# Reading side-chain swaps in a minibinder for a Faecalibaculum esterase

The starting design was an 88-residue minibinder that sat against an esterase from Faecalibaculum, using its second and third helices and the loops beside them.

Target sequence, possibly one domain of the protein: MMETVKLFDGRRFLLRQQEQGENLPLVVCIFHTQGTEVILEAVDRPLNVLMPLDLEWDEDLSPWAHDPVVMKDDHFTGQGPVFAKTVAETTDWARTLTGSTKVILAGYSMGGLFSLFAPTVAGAYDALVCASGSVWFPGFTEYMKTHAFLKQPAAIWLSLGNKETRVKNPVLQTTWDCMEELKQQFEQEGIVCMLHQDQGNHFQDAAGRIARGILWSLEQL

Starting binder: EDFFDFDFDDDDELLKEFADRLQEEFGKFPKSFDFEPFFDEHQNKFRRLLRRARDESGDDDDERARKRFKRSLDRFIEEFIENELYID

Co-folded model of the target and the binder:
Amino acid sequence: MMETVKLFDGRRFLLRQQEQGENLPLVVCIFHTQGTEVILEAVDRPLNVLMPLDLEWDEDLSPWAHDPVVMKDDHFTGQGPVFAKTVAETTDWARTLTGSTKVILAGYSMGGLFSLFAPTVAGAYDALVCASGSVWFPGFTEYMKTHAFLKQPAAIWLSLGNKETRVKNPVLQTTWDCMEELKQQFEQEGIVCMLHQDQGNHFQDAAGRIARGILWSLEQL
Amino acid sequence: EDFFDFDFDDDDELLKEFADRLQEEFGKFPKSFDFEPFFDEHQNKFRRLLRRARDESGDDDDERARKRFKRSLDRFIEEFIENELYID
Repeated sequence: MMETVKLFDGRRFLLRQQEQGENLPLVVCIFHTQGTEVILEAVDRPLNVLMPLDLEWDEDLSPWAHDPVVMKDDHFTGQGPVFAKTVAETTDWARTLTGSTKVILAGYSMGGLFSLFAPTVAGAYDALVCASGSVWFPGFTEYMKTHAFLKQPAAIWLSLGNKETRVKNPVLQTTWDCMEELKQQFEQEGIVCMLHQDQGNHFQDAAGRIARGILWSLEQL
Repeated sequence: EDFFDFDFDDDDELLKEFADRLQEEFGKFPKSFDFEPFFDEHQNKFRRLLRRARDESGDDDDERARKRFKRSLDRFIEEFIENELYID
């Protein structure tokens, strides 16, 4: 495995390339480094991975500014459009270096939300993985009804743990309904879409959830 | 590179105390809780809480800043358990 660190717009990105194999998929993973190791083990197929190292979670992944929703310290500044462009530029660089013809954008929680949002602003991806994604984000499902992907992906994976809505926060309680709305919308657009229910709460098996979405996506490409 | 191995000297003691407190609270859950995704999602909030505690305490009162940060951290943990893990 070769590793390259690249700066784009002052942000470090890590590219991990397989040393052998041609035309391997590229996964752009909005997730932390140690979790990415677990994802690679669970997928157990040769692939290339690109991940951000300098990620301001709430700020970079929120599609627009909004007051706190889940925790009073939420800091949604809406830098998502800017970060989407940075990720797209870095992905283009990575794809050219790896020779990959198939690119998957994948993320967890706010990273999952971002994986659906980003391709409406910048970048082109063959499949999207939104694992336990924060699709409850205010206005998001309506946004997706009125904004097209710049290039339509072939497949979208949506997933959520069965206990993620069994919480006191009334906005989080809506997440499954939001996932169902998105699935219906994507299918109306002609996109192959899976909505999968995992076991557990938001903080269980995040890497496994992303890996399942990646494996399913590879089957569609 | 390990995301959690970043060196930041100014706040290491308080962030270590926070990580220890979170690990104690989450060690009460019977399943394999993914602490690392949780920390990744919230660490910038903890940095902001620390900066705010210092700003509100004045430049020359580190002990007051520590006390403010610890209170903010305790309330964060209580809110997190209630909002994101709680099932009534």

The binder's F33, F38, F80 and L85 gathered around the target's F203. Helix 2 ran past the target's F31, H32 and W57 to an acidic patch that included E56, D58, E59, D73 and D74. Helix 3 lay against the target loops carrying M71 and N169.

All structures and outcomes here were computed, so each change in binding is a prediction that no experiment has checked. Every variant made one swap in the binder and was compared with the running best.

## R48P

Predicted binding was far weaker with R48P. In helix 2, the arginine had formed a salt bridge with the target's E59, hydrogen-bonded to the backbone of D73 and rested against H75. With proline, the binder could not be placed reliably. Proline has no charge and no backbone NH to sustain a helix, so it probably harmed both the contacts and the structure presenting them.

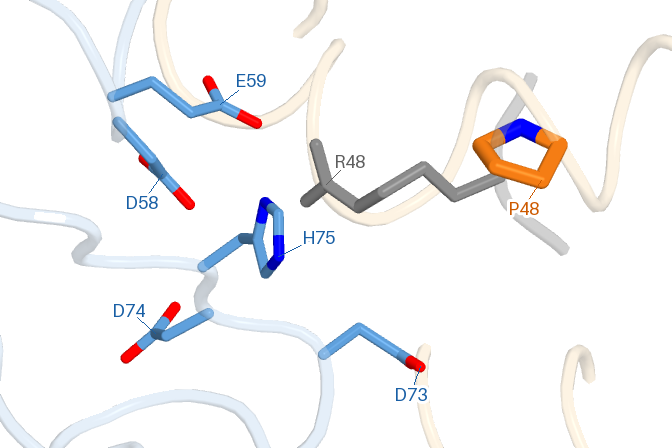
R48P laid onto the earlier design's pose, with the old side chain in gray, the new one in orange and the target's D58, E59, D73, D74 and H75 in blue. Throughout, dashed lines are the polar contacts of just the one model drawn; a bond that most other predictions lack is treated as absent in the text.

## N83E

N83E had a negative predicted effect. The asparagine in helix 3 had both touched and hydrogen-bonded to the target's N169. Glutamate kept only the hydrogen bond, and the binder's neighboring E82 stopped packing against the target's K168. Another negative charge between the binder's E82 and E84 may have unsettled this stretch. The starting design stayed in place.

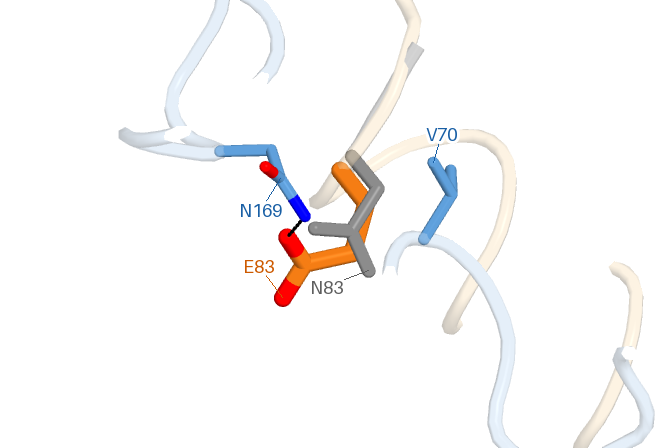
N83E beside the target's V70 and N169.

## P37L

Predicted binding grew stronger with P37L, which became the running best. Near the start of helix 2, proline had touched the target's F31, whereas leucine reached H32, Y108 and F203. A longer nonpolar side chain plausibly filled the space among these rings better. The gain came even though the binder's D34 lost hydrogen bonds to the backbone of the target's D205 and A206, and its I87 left the target's R166.

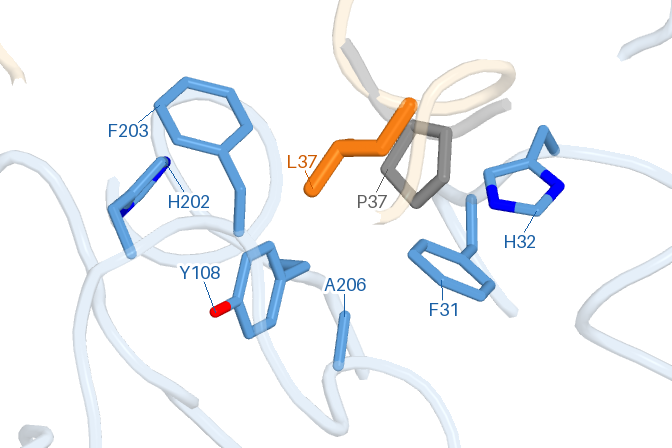
P37L among the target's F31, H32, Y108, H202, F203 and A206.

## E36V

E36V left predicted binding about the same and was not kept. Glutamate and valine both lay against the target's H32 and Q34, suggesting that this helix 2 position offered some surface contact but had little use for its charge.

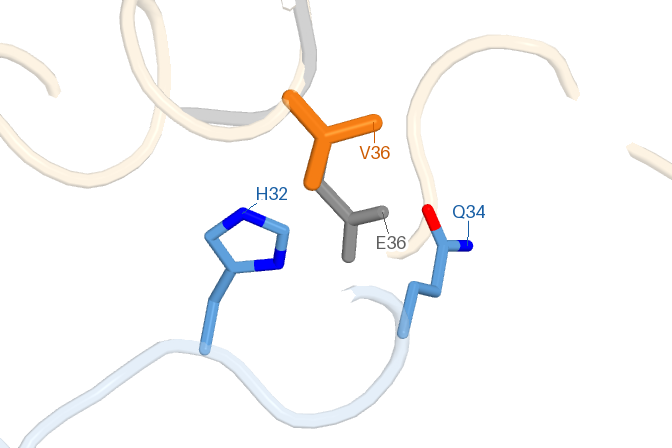
E36V next to the target's H32 and Q34.

## D40M

The predicted effect of D40M was positive, and it joined P37L in the running best. In the middle of helix 2, aspartate had touched and hydrogen-bonded to the target's W57. Methionine gave up the hydrogen bonding but spread across F31, H32 and W57. Its flexible, nonpolar chain can mold itself to aromatic rings, which may explain the gain.

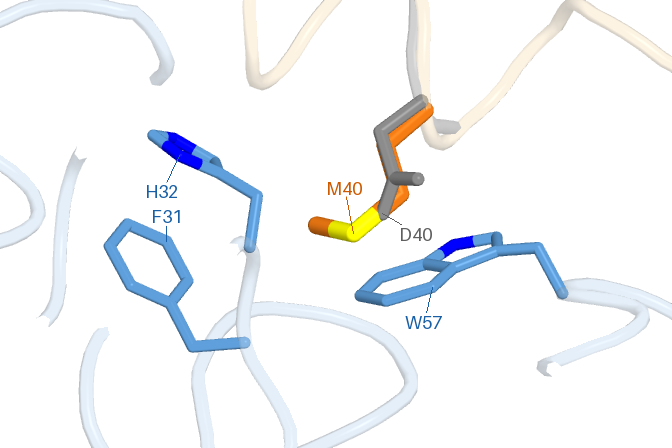
D40M with the target's F31, H32 and W57.

## E41Q

With E41Q, predicted binding hardly moved. The glutamate in helix 2 had leaned on the target's W57 and hydrogen-bonded to S109 and H202. Glutamine kept W57 and S109, trading the H202 bond for contact with F203. The exchange appeared roughly even, and E41 stayed.

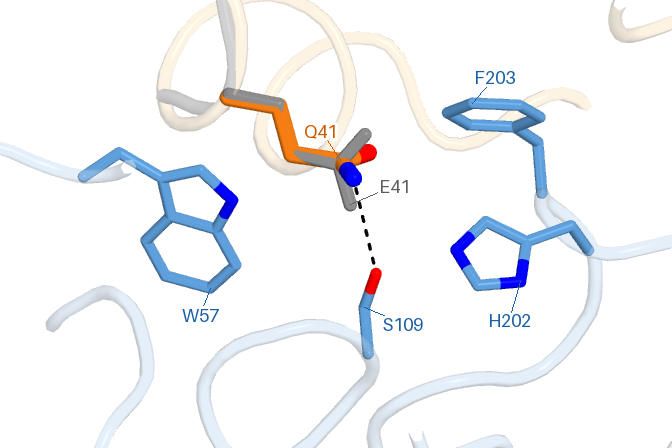
E41Q among the target's W57, S109, H202 and F203.

## L49M

L49M made no appreciable difference to predicted binding. Both side chains only grazed the target's D73 from helix 2, leaving the swap little to act on, and leucine was retained.

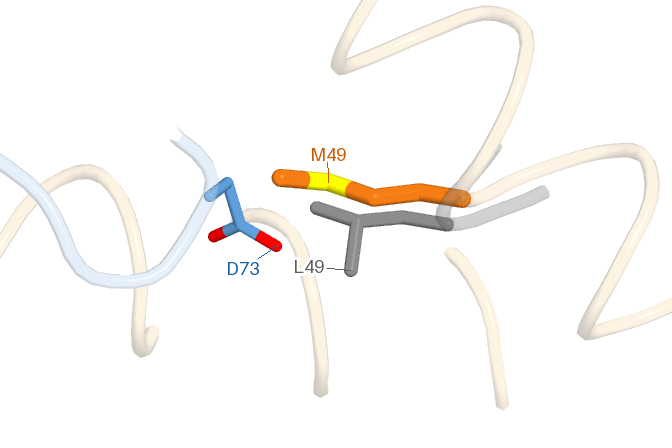
L49M near the target's D73.

## N83Q

The predicted effect of N83Q was neutral, so it was set aside. In the running best, the asparagine now only brushed the target loops around V70 and N169. Glutamine touched N169 and hydrogen-bonded to it, with no evident benefit. Since glutamine is about as long as glutamate, charge looked a likelier reason than size for the N83E setback, although the two were tried in different backgrounds.

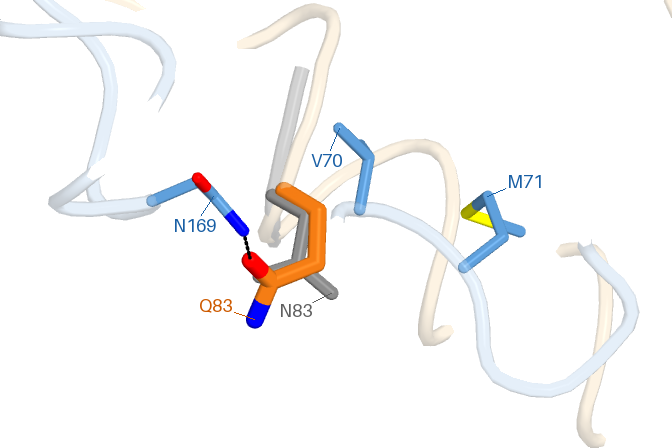
N83Q beside the target's V70, M71 and N169.

## I87L

Predicted binding held steady with I87L. In the binder's tail, isoleucine had touched the target's R166, V167 and K168. Leucine touched only K168, while the binder's N83 gained a hydrogen bond to N169. The exact fit at this edge seemed to matter little, and isoleucine remained.

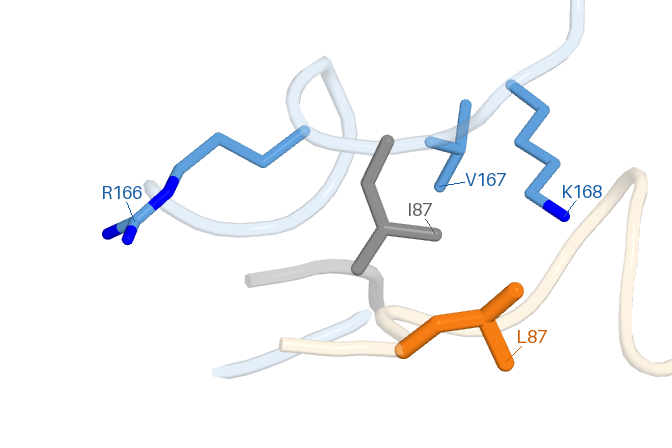
I87L against the target's R166, V167 and K168.

## P30D

P30D strengthened predicted binding and was carried forward alongside P37L and D40M. The proline, in the loop before helix 2, had made no lasting contact with the target. Aspartate hydrogen-bonded to the target's Q204, whose amide is a natural partner for a carboxylate, and the binder's N83 gained a bond to N169. The new loop contact was a plausible cause, though removing proline may also have let the loop settle differently.

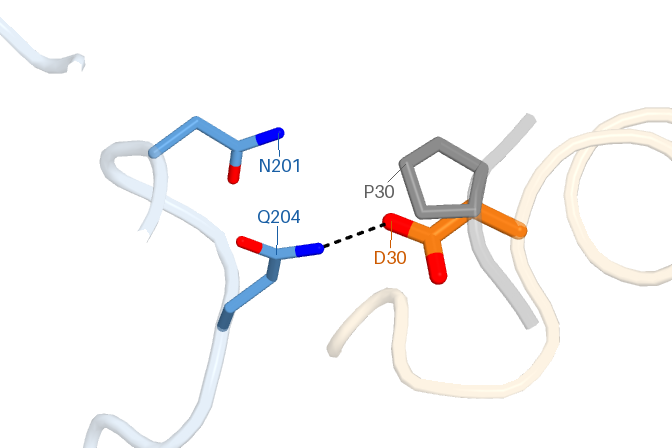
P30D near the target's N201 and Q204.

## M40D

Restoring aspartate with M40D left predicted binding essentially unchanged. Methionine had covered the target's F31, H32 and W57, while aspartate touched H32 and hydrogen-bonded to W57. The binder's L37 picked up contact with those same rings, perhaps standing in for methionine, although the binder's D34 and E36 lost contacts with the target's H32, and its E41 lost the bond to H202.

M40 stayed, but its earlier advantage did not reappear with D30 present. A swap's value can evidently depend on the rest of the design.

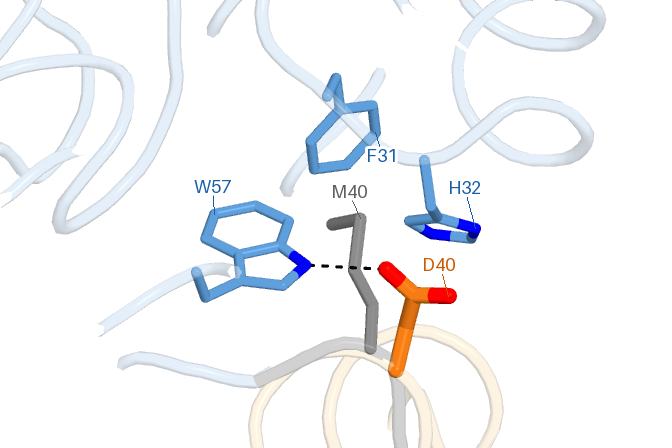
M40D with the target's F31, H32 and W57.

## L49M with D30 present

In this background, L49M again had no clear predicted effect. Methionine, like leucine, merely skimmed the target's D73, and the running best kept L49.

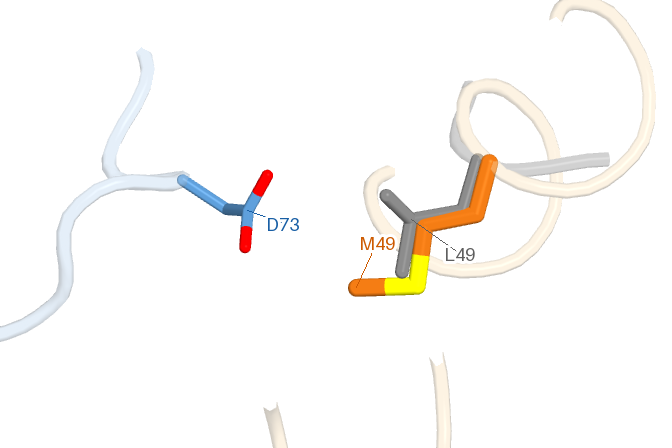
L49M alongside the target's D73.

## D34I

D34I made predicted binding much weaker and was dropped. From the loop leading into helix 2, aspartate had hydrogen-bonded to the target's H32, while its backbone paired with that of F203. Isoleucine held no stable contact.

The disruption spread: the binder's S32, E36 and L37 lost their contacts with the target's Q204, H32 and Y108, respectively. The binder's F35 instead met the target's H32, Q34 and G35. A branched, nonpolar side chain cannot replace aspartate's hydrogen bond, and it probably pushed the whole segment out of register.

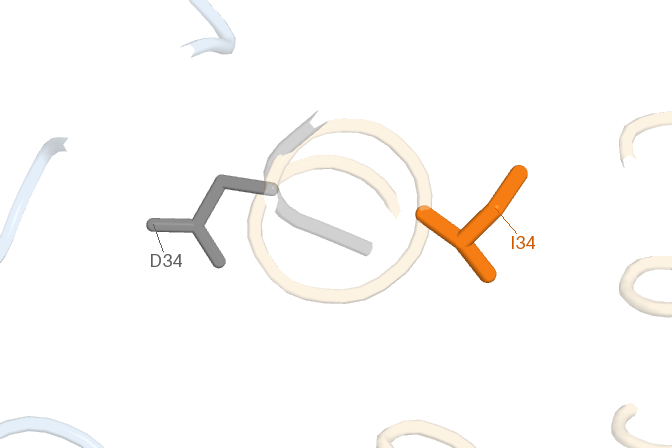
D34I with the old binder laid onto the new pose, where no target residue is close enough to be drawn.

## E79V

For E79V, predicted binding was roughly level. The glutamate in helix 3 had touched the target's M71 and hydrogen-bonded to the backbone of K72, but it also sat near the like-charged D73. Valine kept only the M71 contact, and the binder's N83 gained bonds to the backbone of the target's V70 and N169. Relief from repulsion may have offset the lost bond. The swap was not adopted.

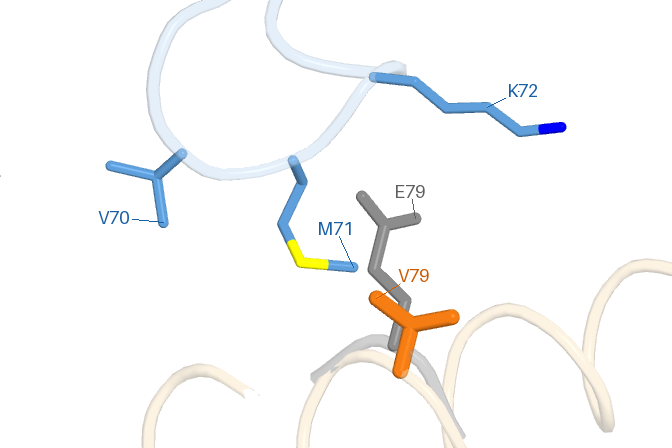
E79V beside the target's V70, M71 and K72.

## N44Y

The predicted effect of N44Y was negative, so asparagine stayed. It had hydrogen-bonded from helix 2 to the target's E56, whereas tyrosine lay against H75. The binder's R48 lost both its own contact with H75 and its salt bridge to E59, suggesting that the bulky ring crowded it aside. New packing between the binder's K45 and the target's D74, and less repulsion at the binder's E79, apparently did not compensate.

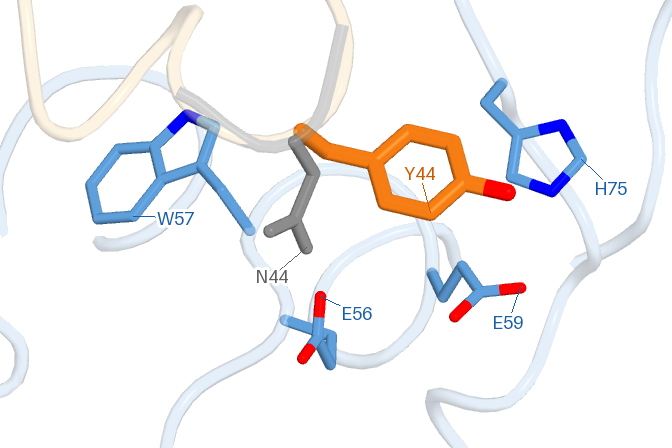
N44Y among the target's E56, W57, E59 and H75.

## E41Q with D30 present

Here too, E41Q produced no real shift in predicted binding. Glutamine again kept the target's W57 and S109 and exchanged H202 for F203. A salt bridge also appeared between the binder's D88 and the target's R166, but brought no overall gain, and glutamate was retained.

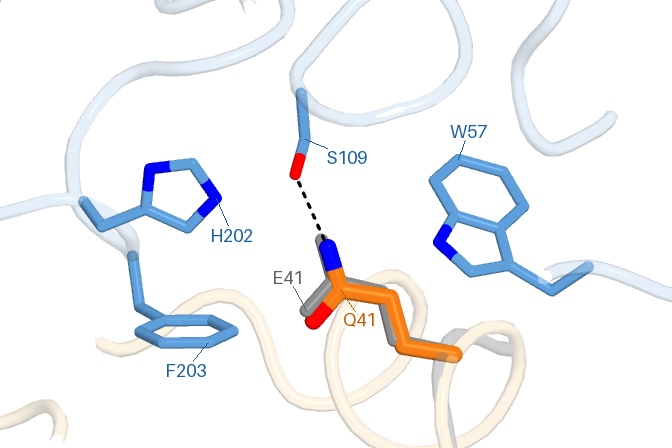
E41Q with the target's W57, S109, H202 and F203.

## Y86E

Predicted binding was much the same after Y86E, which was not kept. The tyrosine in the binder's tail had only lightly touched the target's R166 and N201. Glutamate rested against R166 without forming a salt bridge, so bringing opposite charges together at this edge offered no apparent advantage.

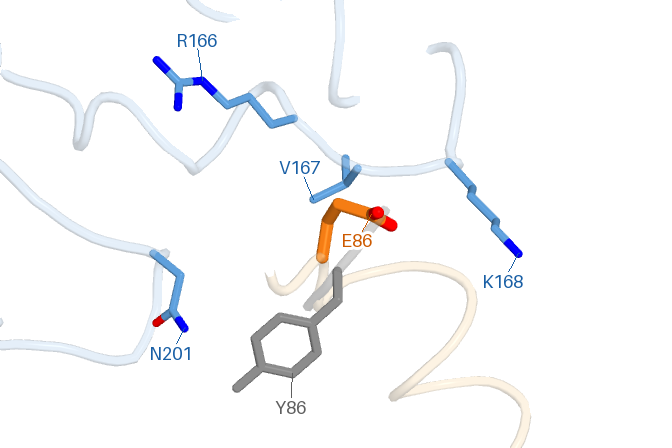
Y86E near the target's R166, V167, K168 and N201.

## The resulting design

The best design overall was P30D+P37L+D40M. Its predicted binding was far stronger than that of the starting design, and its interface was modelled with confidence.

Final binder: EDFFDFDFDDDDELLKEFADRLQEEFGKFDKSFDFELFFMEHQNKFRRLLRRARDESGDDDDERARKRFKRSLDRFIEEFIENELYID

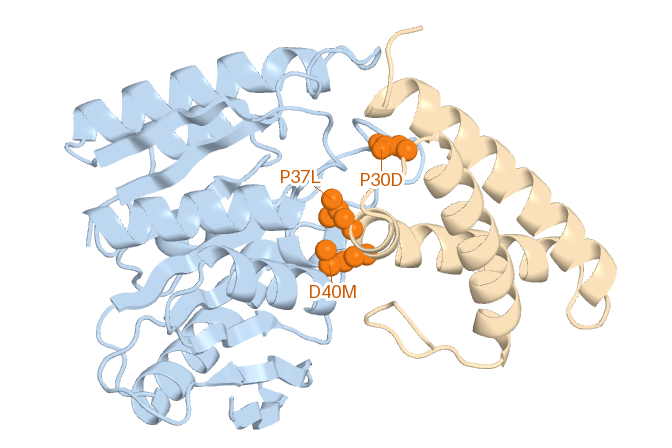
The whole final complex, with the target in pale blue, the binder in pale orange and the side chains that differ from the start as orange spheres.

## What this target wants from a binder

The predictions favored nonpolar contact with the target's aromatic rings, supported by well-placed polar groups. Leucine at binder position 37 suited the target's Y108 and F203. Methionine at 40 suited its F31, H32 and W57, though aspartate did about as well once D30 was present. The binder's F33, F38, F80 and L85 surrounded the target's F203, while its F76 and F80 covered M71, but these were never varied.

In the loop before helix 2, the predictions favored aspartates at 30 and 34, bonding to the target's Q204 and H32. Facing the acidic patch, they favored a compact polar side chain at 44 and arginine at 48, with the untested K45 adding salt bridges. Binder positions 41 and 83 accepted polar side chains, with 83 doing better uncharged. Positions 36, 49, 79, 86 and 87 tolerated the swaps tried without gaining from them.

The changes to avoid, by these predictions, were proline at 48 and isoleucine at 34 above all, followed by a bulky ring at 44 and an extra negative charge at 83.